Mutating a minibinder against an Actinomyces YCII-related protein

The target was the YCII-related domain-containing protein from Actinomyces.

Target sequence: MEIQGAPVFVINLILTENTDEKTAAEHLAAHRAWFSSHVEKGDFVLVGPRRDRERAGIIISRVTSREALDEILSEDVYFPSGAAYEVMEFTAVQGIPAVAGLLER

Starting binder: SLLERFKRILNALLDADGPIAAGVEANDKALRKIKKSGDSPEEKKRKRIKAFVKLADFMEKLREKRRNQ

Folding the sequences together gives this model.
Amino acid sequence: MEIQGAPVFVINLILTENTDEKTAAEHLAAHRAWFSSHVEKGDFVLVGPRRDRERAGIIISRVTSREALDEILSEDVYFPSGAAYEVMEFTAVQGIPAVAGLLER
Amino acid sequence: SLLERFKRILNALLDADGPIAAGVEANDKALRKIKKSGDSPEEKKRKRIKAFVKLADFMEKLREKRRNQ
């Protein structure tokens, strides 16, 4: 059986930046505006902090390609060395109505 | 009354999503301008950070305004 559809990306983001308090606050504000802007545009489906690790978060994204995702990640204030971005991708086969858009072909 | 109903509909149309979308659109325009510039990669990064800080300030002011209404 052949599974088709646009990929869904999972990003495990782990902050590694250490800097002064004022810069850290400015960077966090920019980071939050960055992922909020992509939620508004529909690029990020779900964003939130990890509960099992401090200074870490999960982004679930639906964009057309890994190249498109990499371009979005490059806008983040922490990119490339202020955070680790672990990217996984999968095909959404089933889901509840709230996420049915992830199943589209 | 009719006037109060109209005000509620108008306020819903001016809800946080609408103004935030406009701010995001302006930010996108700024980012495209930065991308097309002849600036060095380091200068482009500094400008991107400033753009997102500006957007962050805008979003925060909108949230504070909504909470105070």

All structures and outcomes described here were predicted by computation, and none was measured.

The first design carried L55P, in the binder's third helix, where the leucine had rested against target A33. The modelled interaction became much weaker than that of the parent, the best design so far, and the binder could not be placed reliably. Proline lacks the amide hydrogen that a helix needs, so it probably distorted the backbone as well as removing the leucine's packing.

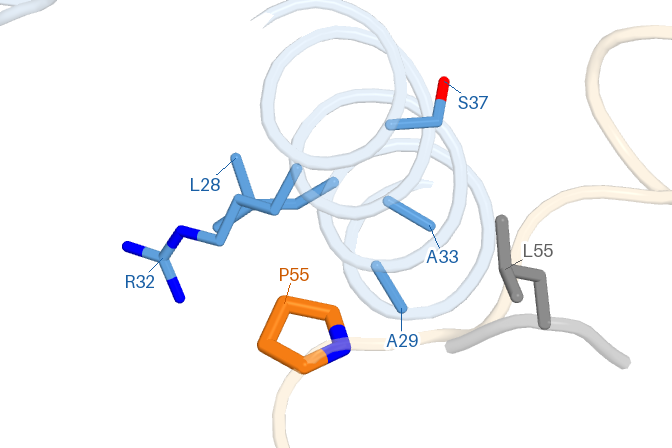
L55P on the parent's pose near target L28, A29, R32, A33 and S37, with the old side chain gray, the new one orange and target residues blue. The close-ups each come from a single predicted structure, whose polar contacts are dashed; some don't hold up in repeat predictions, and the text doesn't count them.

The next design combined D28N, L31A, F52V and A56L. In the second helix, D28 had formed a salt bridge with target K41, and L31 had grazed target E75. In the third, F52 had packed against target A30, A33, W34 and E75, and A56 against target A29. Together the mutations greatly weakened the predicted interaction. No convincing pose emerged, and this design alone could not apportion the loss.

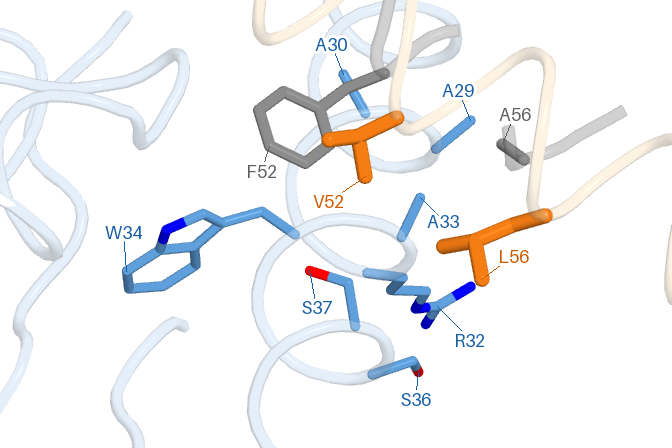
F52V and A56L on the parent's pose, near target A29, A30, A33 and W34.

F52I changed only the phenylalanine lying across target A30, A33, W34 and E75. Modelled binding was far weaker, with no dependable pose. Isoleucine is also hydrophobic, so the patch seemed to need something more specific, perhaps the ring's reach and flat face.

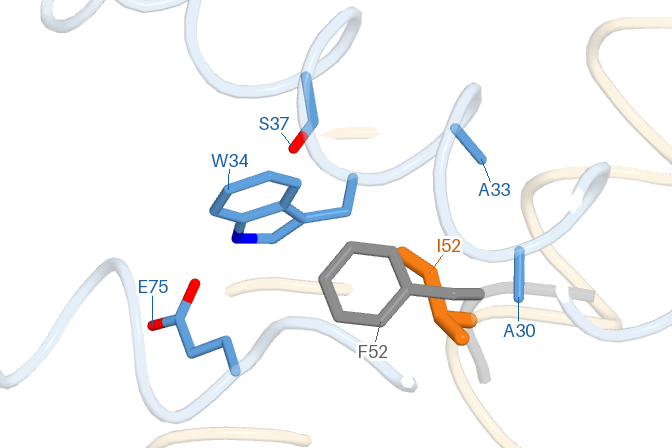
F52I with target A30, A33, W34, S37 and E75.

A56V enlarged the alanine that touched target A29. The computed interaction weakened sharply, leaving the binder's position uncertain. Valine branches close to the backbone and favors helices less than alanine does, either of which may have mattered here.

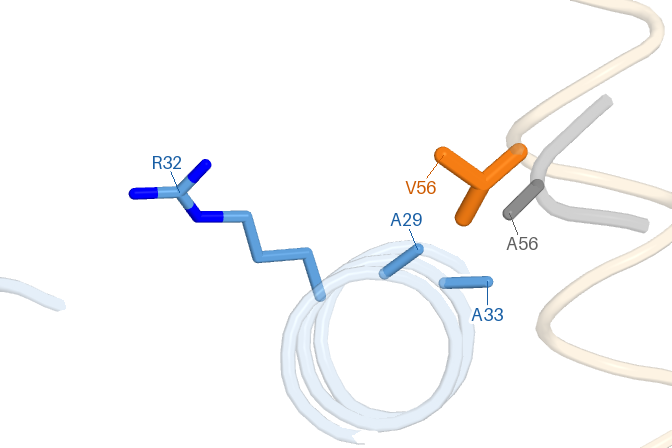
A56V on the parent's pose, beside target A29, R32 and A33.

D28L replaced the aspartate that packed against target K41 and paired with its charge. The modelled interaction came out much weaker. The leucine only brushed that lysine, suggesting that a hydrophobic side chain could not make up for the lost salt bridge.

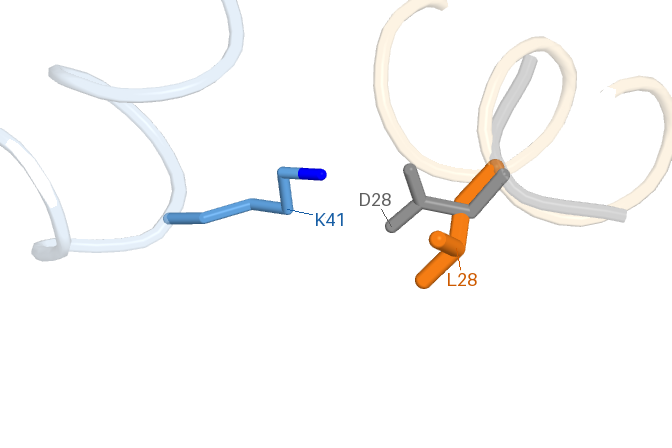
D28L beside target K41.

I20V trimmed a carbon from a second-helix residue that leaned on target E40. Predicted binding was essentially unchanged, and the parent was kept. Valine still reached the glutamate, so the extra carbon apparently contributed little.

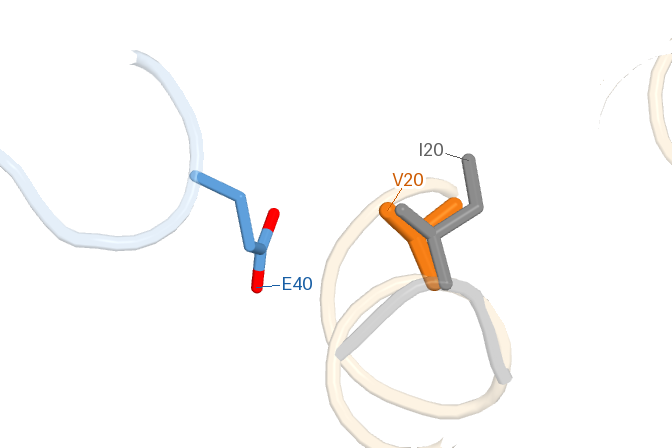
I20V beside target E40.

F52D put a short acid in place of the ring that covered target A30, A33, W34 and E75. This made the modelled interaction far weaker. Of those partners, the aspartate kept only A30. Binder K45 gained a hydrogen bond to the backbone of target V77, and binder I49 reached target E26, but these did not compensate. The likely cost was lost packing, compounded by a charge on a largely nonpolar patch.

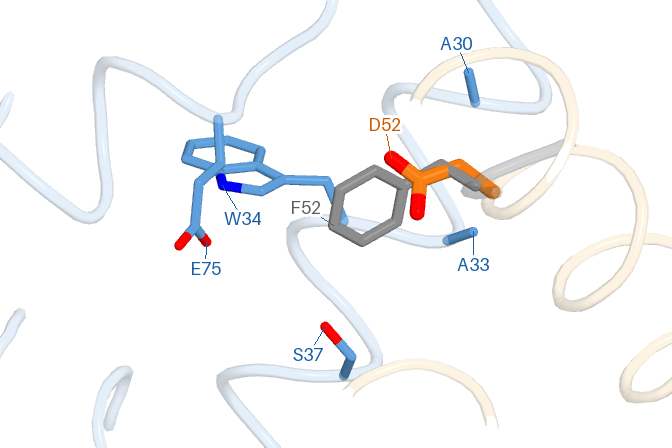
F52D with target A30, A33, W34, S37 and E75.

D17L, A21D, F52Y and L55K came together. The binder's loop residue D17 had sat near the like charge of target E40, which A21 touched lightly. Binder F52 had occupied the patch around target W34, and L55 had met target A33. The predicted interaction was much weaker, and no trustworthy pose resulted. An acid facing E40, a hydroxyl on the ring or a charge beside A33 could each have hurt, but none was tested alone.

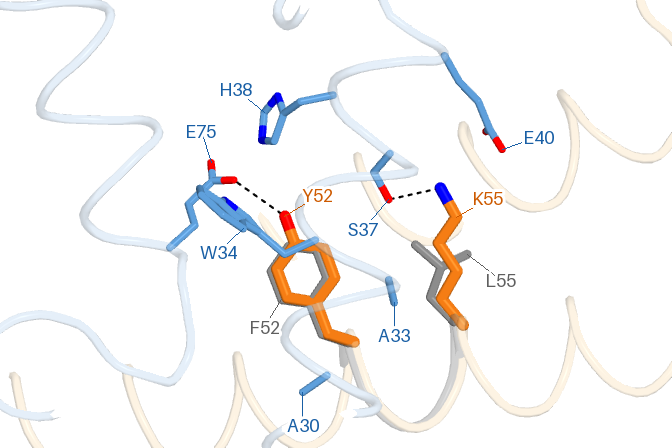
F52Y and L55K with target A30, A33, W34, S37, H38, E40 and E75.

F52V was then made by itself, removing the ring from the target's W34 patch. Modelled binding weakened greatly, and the complex had no well-defined arrangement. Valine presumably covered too little surface, and this mutation would have been enough to explain the earlier loss in the combination containing it.

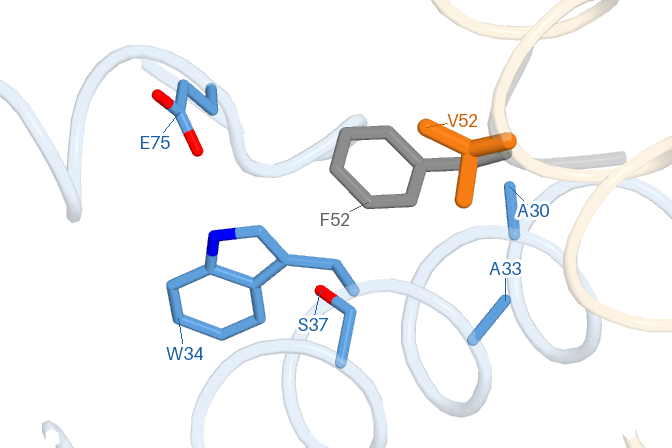
F52V with target A30, A33, W34, S37 and E75.

Another design joined V24K, K45W, L55S and A56T. In the second helix, V24 had nestled among target S37, E40 and K41. In the third, K45 had hydrogen-bonded to the backbone of target F79, while L55 and A56 had touched target A33 and A29, respectively. The result was a far weaker computed interaction. Without a credible pose, no contacts could show which mutation was responsible.

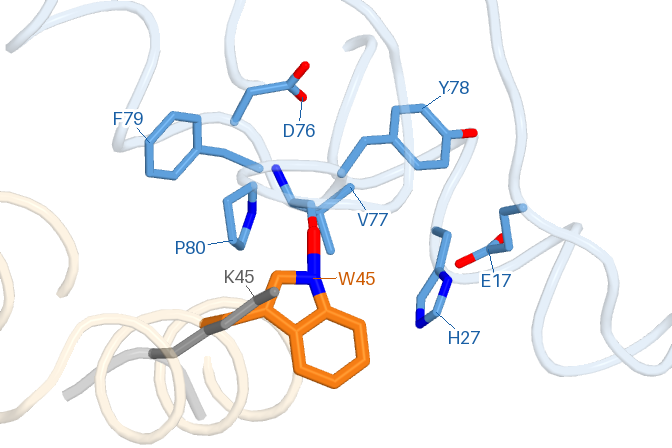
K45W with target E17, H27 and D76 through P80.

A56S added a hydroxyl to the alanine facing target A29. The modelled interaction became much weaker, and the docking was unresolved. Bulk seemed an insufficient explanation for so small a change; an unpaired hydroxyl or serine's lower helix preference may have contributed.

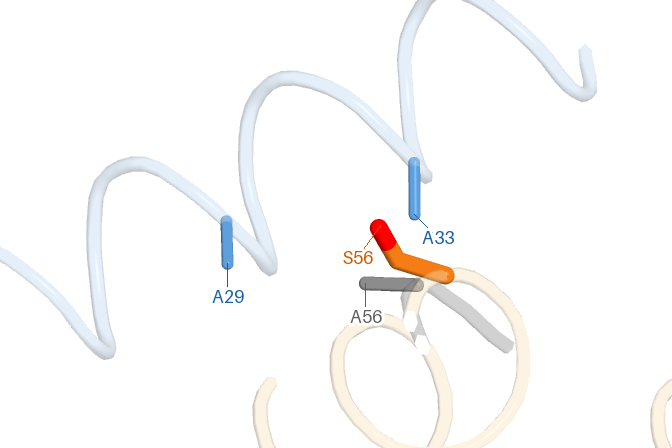
A56S on the parent's pose, beside target A29 and A33.

A21T, D28G, K45M and R48E were tried as a set. Binder A21 had skimmed target E40, D28 had paired with target K41, K45 had bonded to the backbone of target F79, and R48 had lightly touched target S74 and E75. Predicted binding was far weaker, with no reliable placement. Losing the salt bridge was a plausible contributor, given D28L, although the other mutations could also have mattered.

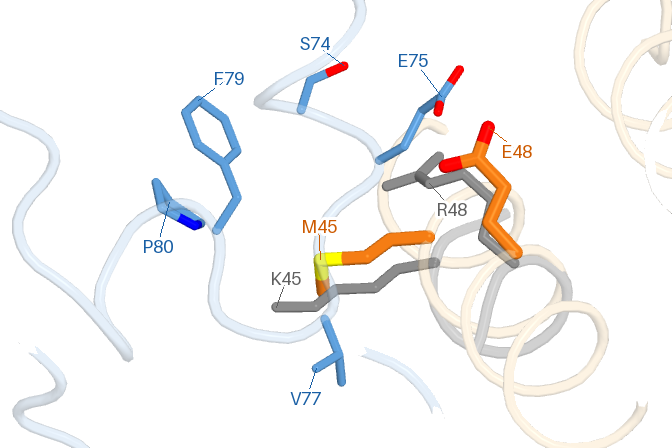
K45M and R48E on the parent's pose, near target S74, E75, V77, F79 and P80.

V24P, D28P, F52M and V53A altered both contacting helices. V24 and D28 had shared target K41 as a partner, F52 had covered the target's W34 patch, and V53 had lain against target E26. The modelled interaction weakened severely, and no clear pose was found. The prolines probably disrupted the second helix, but their effect could not be separated from the rest.

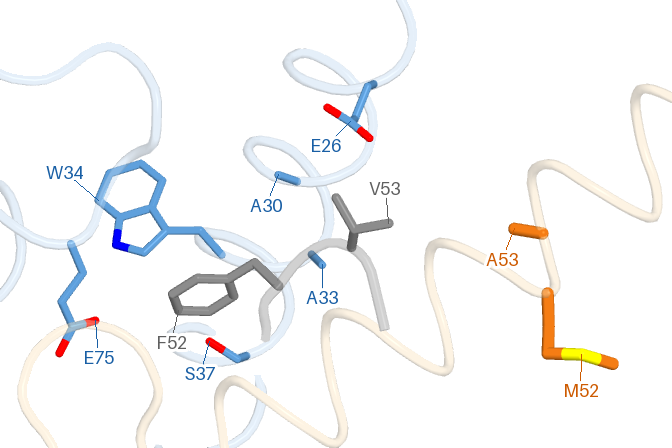
F52M and V53A on the parent's pose, near target E26, A30, A33, W34 and E75.

A56P placed proline where alanine had met target A29. The computed interaction was much weaker, and the binding geometry was uncertain. As at neighboring position 55, proline likely disturbed the helix that presented F52.

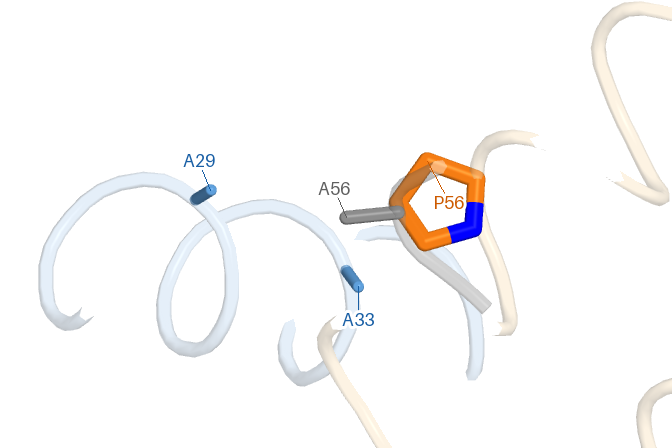
A56P beside target A29 and A33.

A56D placed an acid at that same contact with target A29. The modelled interaction got stronger, and this design became the parent. The aspartate packed against target A29 and A33 and formed a salt bridge with target R32. Elsewhere, binder K45 gained a hydrogen bond to the backbone of target V77, I49 reached target E26 and V53 reached target A30, while M59 lost its contact with target A33. Charge pairing probably repaid the cost of replacing alanine, which neutral valine, serine and proline could not do.

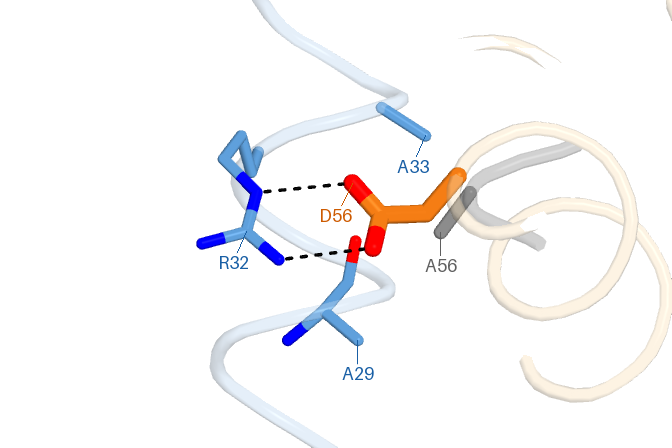
A56D beside target A29, R32 and A33.

On that parent, L2I changed a first-helix residue with no persistent target contact. Predicted binding stayed about the same, and the mutation was not retained. Isoleucine made no lasting contact either, as might be expected away from the interface.

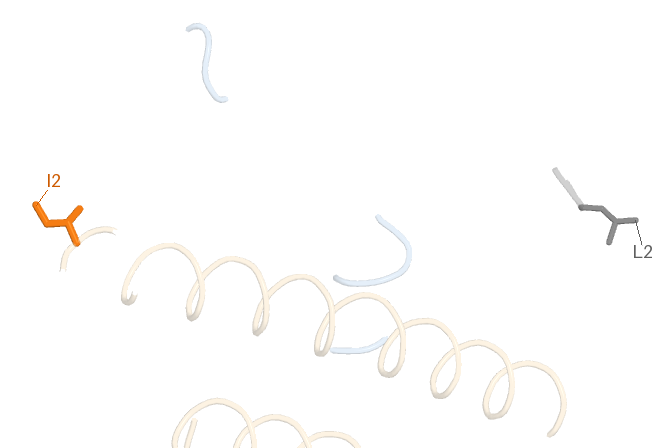
L2I with the parent laid onto the new pose and no target residue near enough to draw.

F6L, G18D, I20R and R32A were introduced together. Binder I20 had packed against target E40, whereas F6 in the first helix, G18 in a loop and the binder's own R32 in the second helix had made no consistent contact. The modelled interaction strengthened, and all four mutations were kept. R20 formed a salt bridge with target E40, and binder R48 settled against target E75. D18 brought a like charge near that same E40, while binder L6 and A32 found no steady partner. The new salt bridge was the most obvious explanation, but no design isolated it.

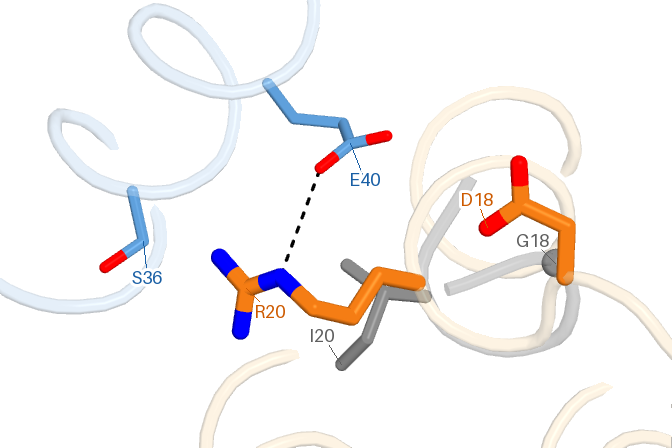
I20R and G18D with target S36 and E40.

That design was the best overall. It carried F6L, G18D, I20R, R32A and A56D, had a confidently predicted interface, and showed a much stronger modelled interaction than the starting binder.

Final binder: SLLERLKRILNALLDADDPRAAGVEANDKALAKIKKSGDSPEEKKRKRIKAFVKLDDFMEKLREKRRNQ

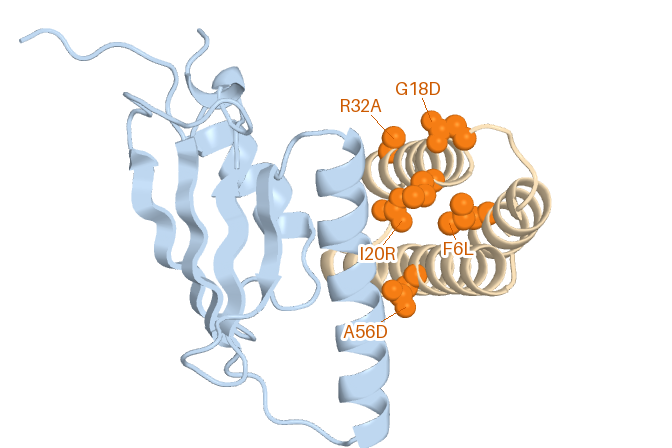
The whole final complex, with the target pale blue, the binder pale orange and side chains that differ from the start as orange spheres.

The predictions favored a nonpolar center bordered by complementary charges. At the center, binder position 52 called for phenylalanine against target A30, A33, W34 and E75. Isoleucine, valine and aspartate each fared far worse, while tyrosine and methionine appeared only in losing combinations. Binder V24, I49, V53 and L55 supplied further hydrophobic packing, and K45 hydrogen-bonded to the target's loop backbone at V77 and F79, though the individual needs of these positions were largely untested.

Around that center, the models preferred aspartates at binder positions 28 and 56, facing target K41 and R32, and each was supported by a single mutation. Arginine at position 20, facing target E40, was favored less certainly, and binder K35 and K50 paired with target E71 and E26 in the final model. The match was imperfect, since binder D18 and R63 remained near the like charges of target E40 and R32. The predictions argued against removing the ring at 52, giving up the acid at 28, swapping alanine at 56 for the neutral residues tried, and putting proline into the contacting helices.